The target was uL10, a protein of the large ribosomal subunit, from Gammaproteobacteria. Its binding site ran along a helix near the N terminus and extended onto a neighbouring patch of helix, strand and loop. The binder was a nanobody. All structures and binding outcomes described here were computed, and none was measured in an experiment.

Target sequence: MGLNLTSKQEIVAEIADVASKAYSLVAAEYHGLTVAHLTQLHARARENGVYLRVVKNTLARRALADTEFKAAEEKLVGPLVLAFSMEYPGAAARLWRDFFKENDKISTDIVKFVSISGEVLAGSEFERVAKLPTKEEGISMLMSCMLAPVAKLARTLDAVRQSKEAA

Starting nanobody: QVQLQESGGGLVQPGGSLRLSCAASGSTSSIFLMGWYRQDPGKGRELVALISSSGYIDYAGSVKGRFTISRDNAKNTVYLEMSSLKPEDTAVYYCNAGTRDGYVYRGDFWGQGTQVTVSS

Computed backbone of the complex, before any changes:
Amino acid sequence: MGLNLTSKQEIVAEIADVASKAYSLVAAEYHGLTVAHLTQLHARARENGVYLRVVKNTLARRALADTEFKAAEEKLVGPLVLAFSMEYPGAAARLWRDFFKENDKISTDIVKFVSISGEVLAGSEFERVAKLPTKEEGISMLMSCMLAPVAKLARTLDAVRQSKEAA
Amino acid sequence: QVQLQESGGGLVQPGGSLRLSCAASGSTSSIFLMGWYRQDPGKGRELVALISSSGYIDYAGSVKGRFTISRDNAKNTVYLEMSSLKPEDTAVYYCNAGTRDGYVYRGDFWGQGTQVTVSS
């Protein structure tokens, strides 16, 4: 038993604060990643408005319980790294898309789920979420949906994805 | 550069109550987490209560149900309402503020401490 219970409660408090402010969450497995991969991810996260953290699932569940990401608690299985989009909705998904482009031997299957607008999506949907506009474009999009619930925004984004794929 | 000023400590009989205050000044917009810690003579500093800028609250098991942490956002002040005080609560109580630059933890700041003594 460790003497520092304080660090667990502090970690939960930090993650809860981040989650209350985040636009989206992307969760991926990390046990197949090298230290170099994780270092690259952390550096890119700082540059792109993404809060990136490896955290025990029990602590993450406590942190997400009272946030829009509470539905993601059930998906917290296995060793995960969490990426929260802090500046625009697609930031964390774009972080992973760019990571896979630079590391083509790493399977995209390590992305286990995406949570946005109170919904939890299959991990493969991260590519669609990565196409969401930047901060400036995302602000315009959010303003156009201001009279709509958060779930409507997610359905709107899915419809845009489907129309682009049909083209 | 966050400065923390604690007040409200003192001597109280068992079963009594005290209210501690911690006023934050300086770069207060960087504060994402505030809390109270206490230190017994000869022991390490232990967490008592936390409150985040988003309103998340947590307590040490030994004080849950007896202590209440709260925040006055207008005054950048955090309070600890201590009730049903026991001799075991005797300690120096320290305020702490965790700070963040953007989304990166930058470290924390401590007050000078205030003595709470519970004795018959």
């Amino acid at each position: 038993m460790g003497l520092n219970l304080t660090s667990k409660q502090e970690i939960v408090a930090e993650i809860a604060d981040v989650a209350s402010k985040a636009y989206s969450l992307v969760a991926a497995e990390y046990h197949g990643l090298t230290v170099a991969h994780l270092t690259q991810l952390h550096a890119r996260a700082r540059e792109n408005g993404v809060y990136l953290r490896v955290v025990k699932n029990t602590l993450a569940r406590r942190a997400l319980a009272d946030t829009e990401f509470k539905a993601a608690e059930e998906k917290l299985v296995g060793p995960l790294v969490l990426a929260f989009s802090m500046e625009y909705p697609g930031a964390a998904a774009r972080l992973w898309r760019d990571f896979f482009k630079e590391n083509d031997k790493i399977s995209t299957d390590i992305v286990k789920f995406v949570s946005i607008s109170g919904e939890v999506l299959a991990g493969s949907e991260f590519e669609r979420v990565a196409k969401l506009p930047t901060k400036e474009e995302g602000i315009s999009m959010l303003m156009s949906c201001m009279l709509a619930p958060v779930a409507k925004l997610a359905r709107t984004l899915d419809a845009v994805r489907q129309s682009k794929e049909a083209a | 550069q966050v400065q923390l000023q604690e007040s409200g400590g003192g001597l109280v009989q068992p079963g009594g109550s005290l209210r501690l205050s911690c006023a934050a000044s300086g770069s207060t917009s960087s504060i994402f987490l505030m809390g109270w810690y206490r230190q017994d003579p000869g022991k390490g500093r232990e967490l008592v209560a936390l409150i985040s800028s988003s309103g998340y609250i947590d307590y040490a098991g030994s004080v849950k149900g007896r202590f209440t942490i709260s925040r006055d956002n207008a005054k950048n002040t955090v309070y600890l309402e201590m009730s049903s005080l026991k001799p075991e609560d005797t300690a120096v109580y320290y305020c702490n503020a965790g700070t963040r630059d953007g989304y990166v933890y930058r470290g924390d700041f401590w007050g000078q401490g205030t003595q709470v003594t519970v004795s018959s």

Residues are numbered sequentially along each chain, not by an antibody scheme. At the start, the nanobody's CDR1, CDR2 and framework lay against the target helix from Gln9 to Lys21, while CDR3 reached across to target Arg46 and Tyr51. Each mutant was built from, and compared with, the best design so far, called the working design.

## Mutant 1

Here S53N, D58R and Y103W were examined, and predicted binding was greatly diminished. Binder Ser53 had hydrogen-bonded to target Asp17 and Lys21, binder Asp58 had formed a salt bridge with target Arg62, and binder Tyr103 had rested against target Tyr51, Met86 and Glu87. The mutant could not be placed reliably on the target. An arginine facing Arg62 may have been repelled, though any of the mutations could have contributed.

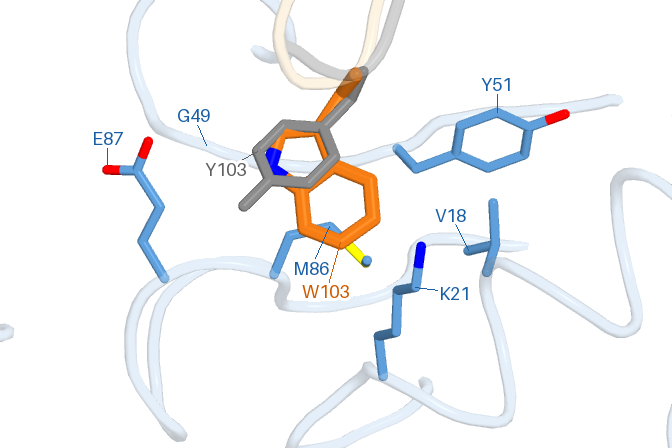
Y103W laid onto the earlier pose near target Tyr51, Met86 and Glu87, with the old side chain gray, the new one orange and target residues blue. These views use one predicted model apiece and draw its polar contacts as dashes; the discussion ignores those that don't recur across predictions.

## Mutant 2

Y56I with Y59D was worth a look, because it severely impaired modelled binding. The binder's Tyr56 ring had covered target Val12, Ala13 and Ala16, and its Tyr59 had made a backbone hydrogen bond to target Gln9. No dependable complex emerged, perhaps because isoleucine could not cover that shallow nonpolar surface as tyrosine did.

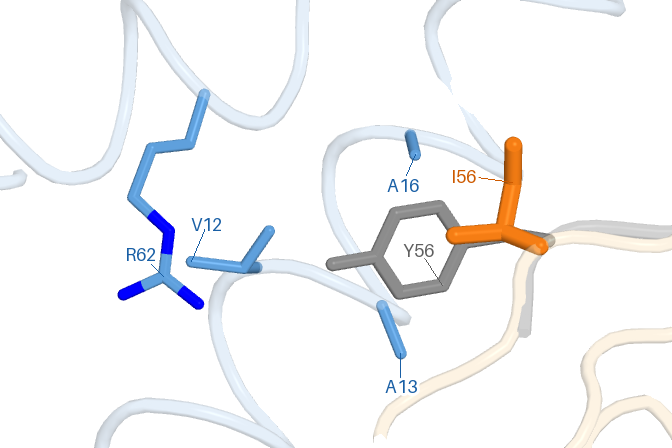
Y56I laid onto the earlier pose beside target Val12, Ala13, Ala16 and Arg62.

## Mutant 3

L33F and R100G were predicted to leave the nanobody binding far less tightly. Binder Leu33 had touched target Ala13, and binder Arg100 had paired with the negative charge of target Asp17. Glycine cannot make that salt bridge, and phenylalanine may have crowded the helix, but the mutant's position was too uncertain to tell.

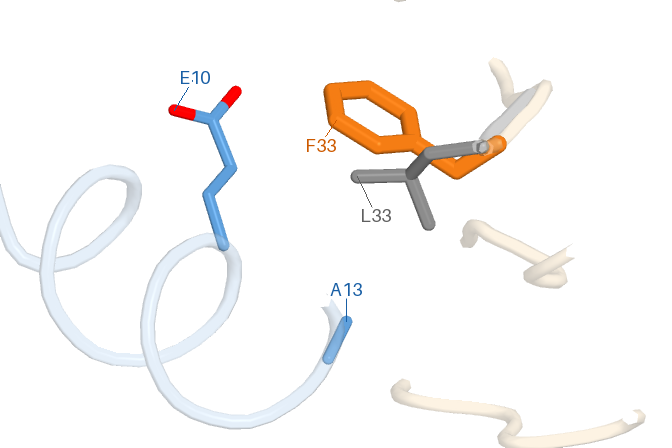
L33F overlaid on the earlier pose, with target Glu10 and Ala13.

## Mutant 4

The pair L50F and S52G was tested, and computed binding fell sharply. Binder Leu50 had lain against target Gln9 and Glu10, and binder Ser52 against target Asp17. No trustworthy arrangement replaced these contacts. Adding bulk at one position while removing it nearby may have spoiled a close fit.

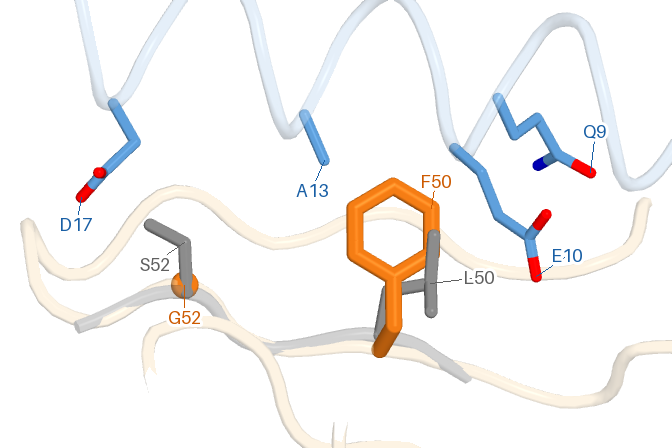
L50F and S52G placed on the earlier pose near target Gln9, Glu10, Ala13 and Asp17.

## Mutant 5

S54G, Y103Q and Y105F deserved attention, because together they improved predicted binding. Binder Gly54 kept the backbone hydrogen bond to target Asp17 but gave up serine's other contacts with it. Binder Gln103 lay against target Val50 and Tyr51, no longer reaching Met86 or Glu87. Binder Phe105 made no steady contact, where tyrosine had only grazed target Glu14. These contacts did not readily explain the gain. All three mutations entered the working design.

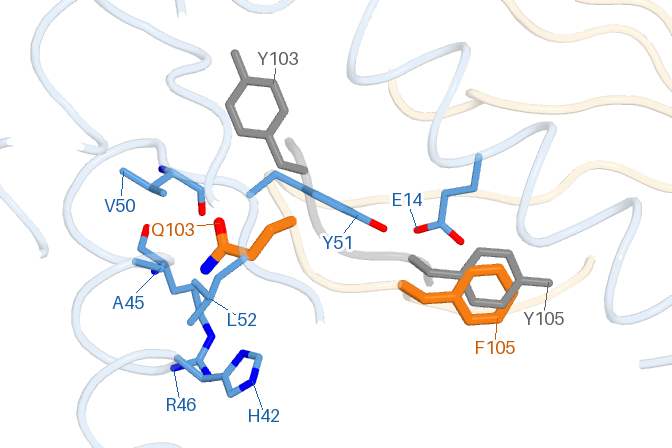
Y103Q and Y105F, shown with target Glu14, Arg46, Val50 and Tyr51.

## Mutant 6

With F32E and V104M, the nanobody was expected to bind much less tightly. Binder Phe32 had leaned on target Glu14, and binder Val104 on target Arg46. The mutant had no reliable placement. A glutamate near the target's acidic Glu14 and Asp17 plausibly caused repulsion, although the effect of methionine could not be separated out.

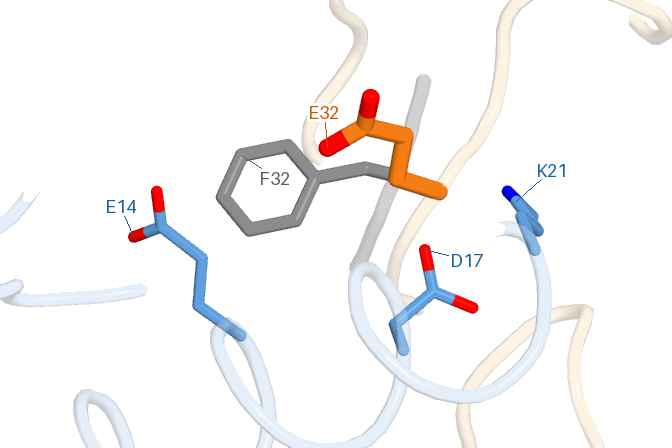
A close-up of F32E with target Glu14, Asp17 and Lys21.

## Mutant 7

Here Q103Y and V104Y were examined, and modelled binding was enhanced. The binder's restored Tyr103 contacted target Gly49, Tyr51, Met86 and Glu87, and hydrogen-bonded to Glu87. Binder Tyr104 kept valine's contact with target Arg46, added one with Tyr51, and hydrogen-bonded to the target backbone at Val50 and Leu52. Tyrosine probably suited this patch by offering both a broad ring and a polar tip. Both mutations were carried forward.

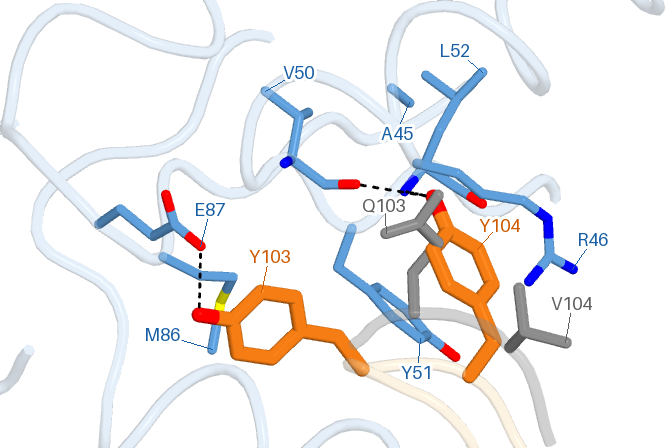
Q103Y and V104Y among target Arg46, Val50, Tyr51, Leu52, Met86 and Glu87.

## Mutant 8

L33R with R100L merited a look, because it greatly weakened predicted binding. The first mutation put a long, charged side chain where leucine had met the small, nonpolar target Ala13. The second removed the charge that had paired with target Asp17. Either might explain why no convincing complex formed. As in mutant 3, the two positions changed together, so their effects remained entangled.

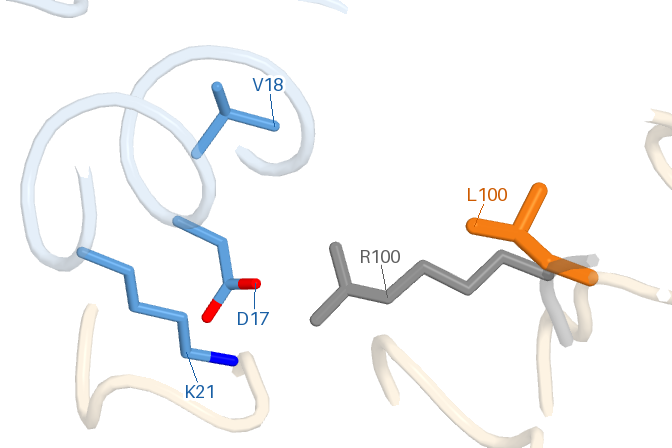
R100L laid onto the earlier pose beside target Asp17, Val18 and Lys21.

## Mutant 9

By prediction, D58Y, Y104G and F105Y left the nanobody binding far more loosely. Binder Asp58 had hydrogen-bonded to target Gln9, and binder Tyr104 had engaged target Arg46 and the strand from Val50 to Leu52. The new contacts could not be established. Losing these side chains seemed a likelier cause than replacing binder Phe105, which had only brushed target Glu14, with the original tyrosine.

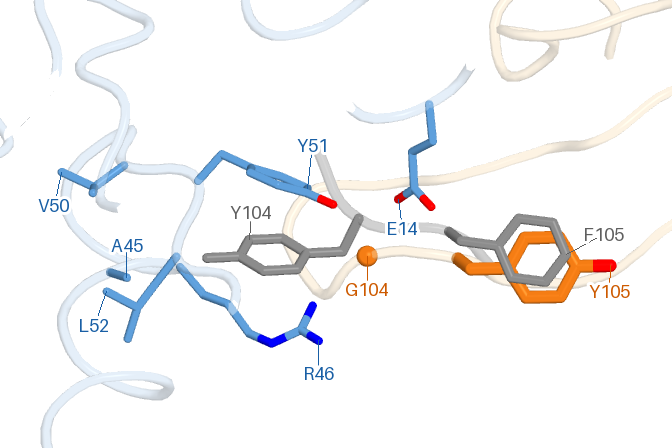
Y104G and F105Y overlaid on the earlier pose, with target Glu14, Arg46, Val50, Tyr51 and Leu52.

## Mutant 10

S52A and F105R were tested together, and computed binding was strengthened. In the working design, Ser52 had both touched and hydrogen-bonded to target Asp17, whereas alanine kept only the touch. Binder Arg105, like phenylalanine, scarcely reached target Glu14. Its positive charge may have complemented the acidic helix from a distance, but the direct contacts did not account for the improvement. Both mutations joined the working design.

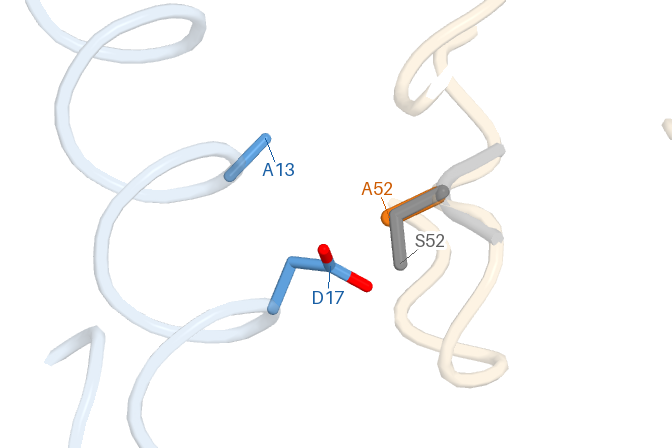
A close-up of S52A with target Ala13 and Asp17.

## Mutant 11

L50K, Y59L and Y103N were of interest because they badly impaired modelled binding. Binder Leu50 had fitted against target Gln9 and Glu10, binder Tyr59 had made a backbone hydrogen bond to Gln9, and binder Tyr103 had spanned the patch around target Tyr51 and Glu87. The mutant's position on the target was uncertain. Burying a lysine may have been costly, and asparagine was probably too short to replace the ring.

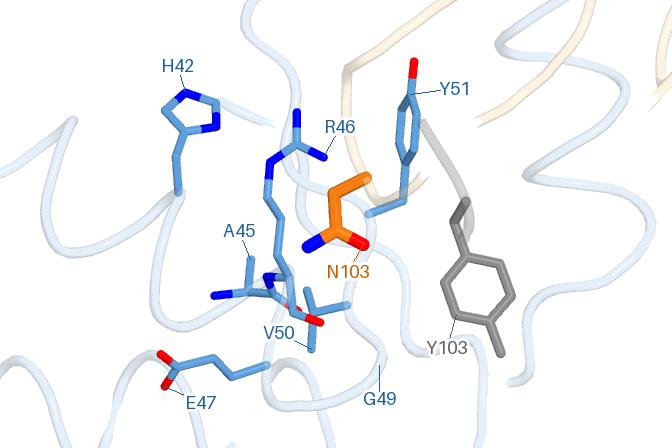
Y103N placed on the earlier pose near target Arg46, Gly49, Val50 and Tyr51.

## Mutant 12

G54Q and D58E were expected to leave the nanobody binding much less tightly. Binder Gln54 touched target Asp17 but lost glycine's backbone hydrogen bond to it. Binder Glu58 kept the salt bridge with target Arg62, yet only rested against target Gln9 instead of hydrogen-bonding to it.

The losses spread. Binder Ala52 left target Asp17, binder Ser53 lost its hydrogen bond to target Lys21, and binder Tyr59 lost its backbone bond to target Gln9. This suggested that longer side chains had displaced CDR2, even with charge unchanged.

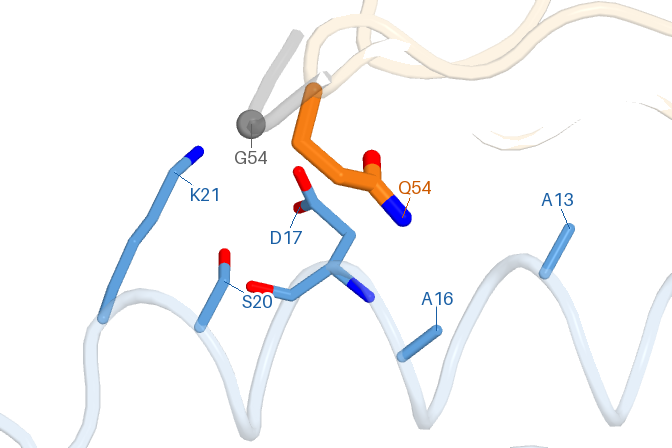
G54Q, shown with target Ala13, Ala16, Asp17, Ser20 and Lys21.

## Mutant 13

Here G54T, Y56W and Y59T were examined, and predicted binding dropped steeply. Binder Gly54 and Tyr59 had made backbone hydrogen bonds to target Asp17 and Gln9, respectively, while binder Tyr56 had covered target Ala13 and Ala16. No reliable structure showed what followed, but a branched residue at 54 or a larger ring at 56 could have disturbed the loop's fit.

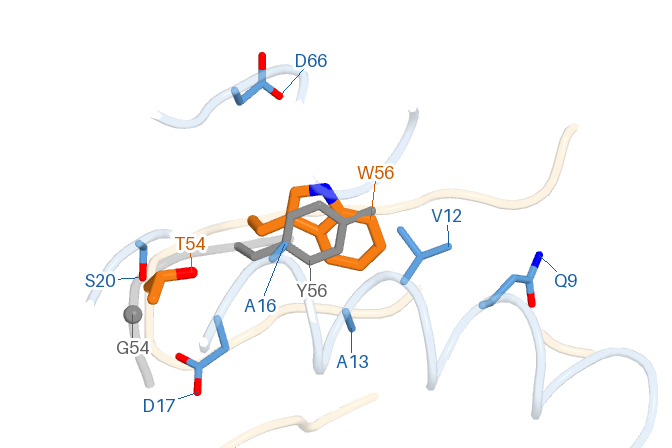
Y56W and G54T laid onto the earlier pose beside target Val12, Ala13, Ala16 and Asp17.

## Mutant 14

F32L with Y56E was worth noting, because it greatly reduced computed binding. It removed two binder rings, Phe32 from target Glu14 and Tyr56 from target Ala13 and Ala16, and left the complex poorly defined. Glutamate was probably ill suited to the alanines, whose methyl groups offer a charge no partner.

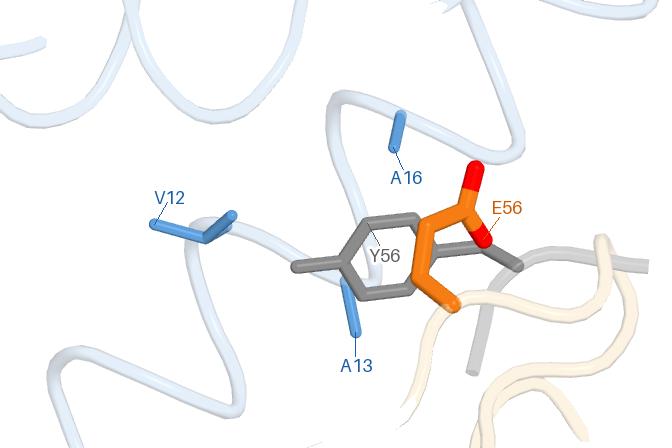
Y56E overlaid on the earlier pose, with target Val12, Ala13 and Ala16.

## Mutant 15

G54S, R100L and Y104P were predicted to leave the nanobody binding far less tightly. Leucine could not keep binder Arg100's salt bridge to target Asp17, nor proline the hydrogen bonds from binder Tyr104 to target Val50 and Leu52. No credible placement was found. Serine at binder position 54 seemed the least likely cause, having bonded to Asp17 in the starting design.

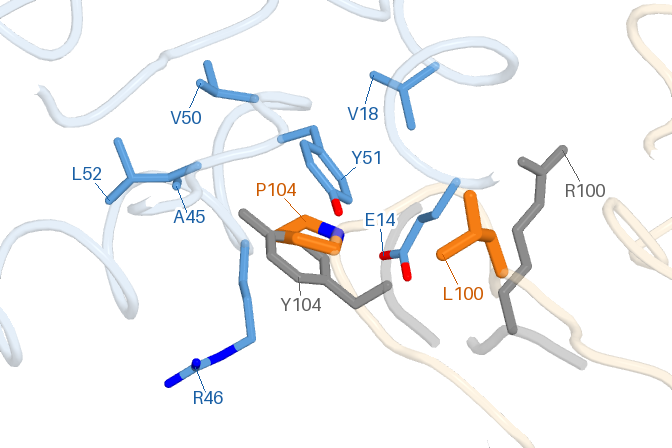
Y104P and R100L placed on the earlier pose near target Glu14, Val18, Arg46, Val50, Tyr51 and Leu52.

## The resulting design

The best design was mutant 10, which differed from the start by S52A, S54G, V104Y and Y105R. It was predicted to bind far better than the starting nanobody, and its interface was modelled with confidence.

Final sequence: QVQLQESGGGLVQPGGSLRLSCAASGSTSSIFLMGWYRQDPGKGRELVALIASGGYIDYAGSVKGRFTISRDNAKNTVYLEMSSLKPEDTAVYYCNAGTRDGYYRRGDFWGQGTQVTVSS

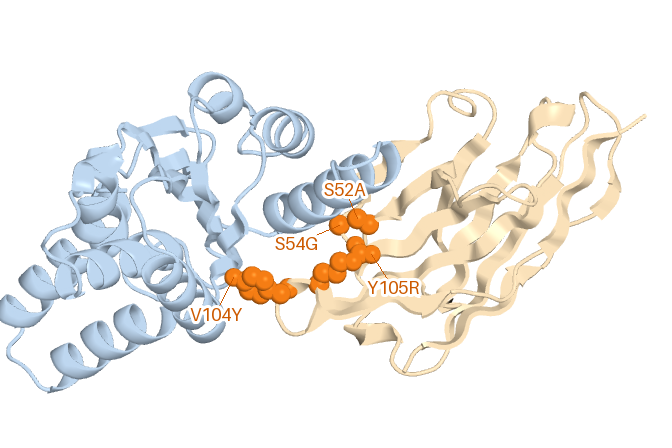
The whole final complex, with the target pale blue, the binder pale orange and side chains that differ from the start as orange spheres.

Along the target helix, the predictions favored nonpolar binder side chains of the original size: Leu33 on Ala13, Leu50 on Gln9 and Glu10, and the rings of Phe32 on Glu14 and Tyr56 on Ala13 and Ala16. Polar contacts surrounded these. Binder Ser53 and Arg100 engaged target Asp17, as did the small Ala52 and Gly54. Binder Asp58 held target Gln9 and Arg62, binder Tyr59 bonded to Gln9, and the unmutated framework residues Tyr37 and Leu47 met target Thr6, Gln9 and Glu10. At the patch around target Tyr51, the predictions favored tyrosines at binder positions 103 and 104, while position 105 accepted varied side chains.

They disfavored designs that added bulk to CDR2, put charges against the target's alanines, brought new like charges together, or removed binder Arg100 or Tyr104. Because every mutant combined mutations, each of these single-position preferences remained an inference.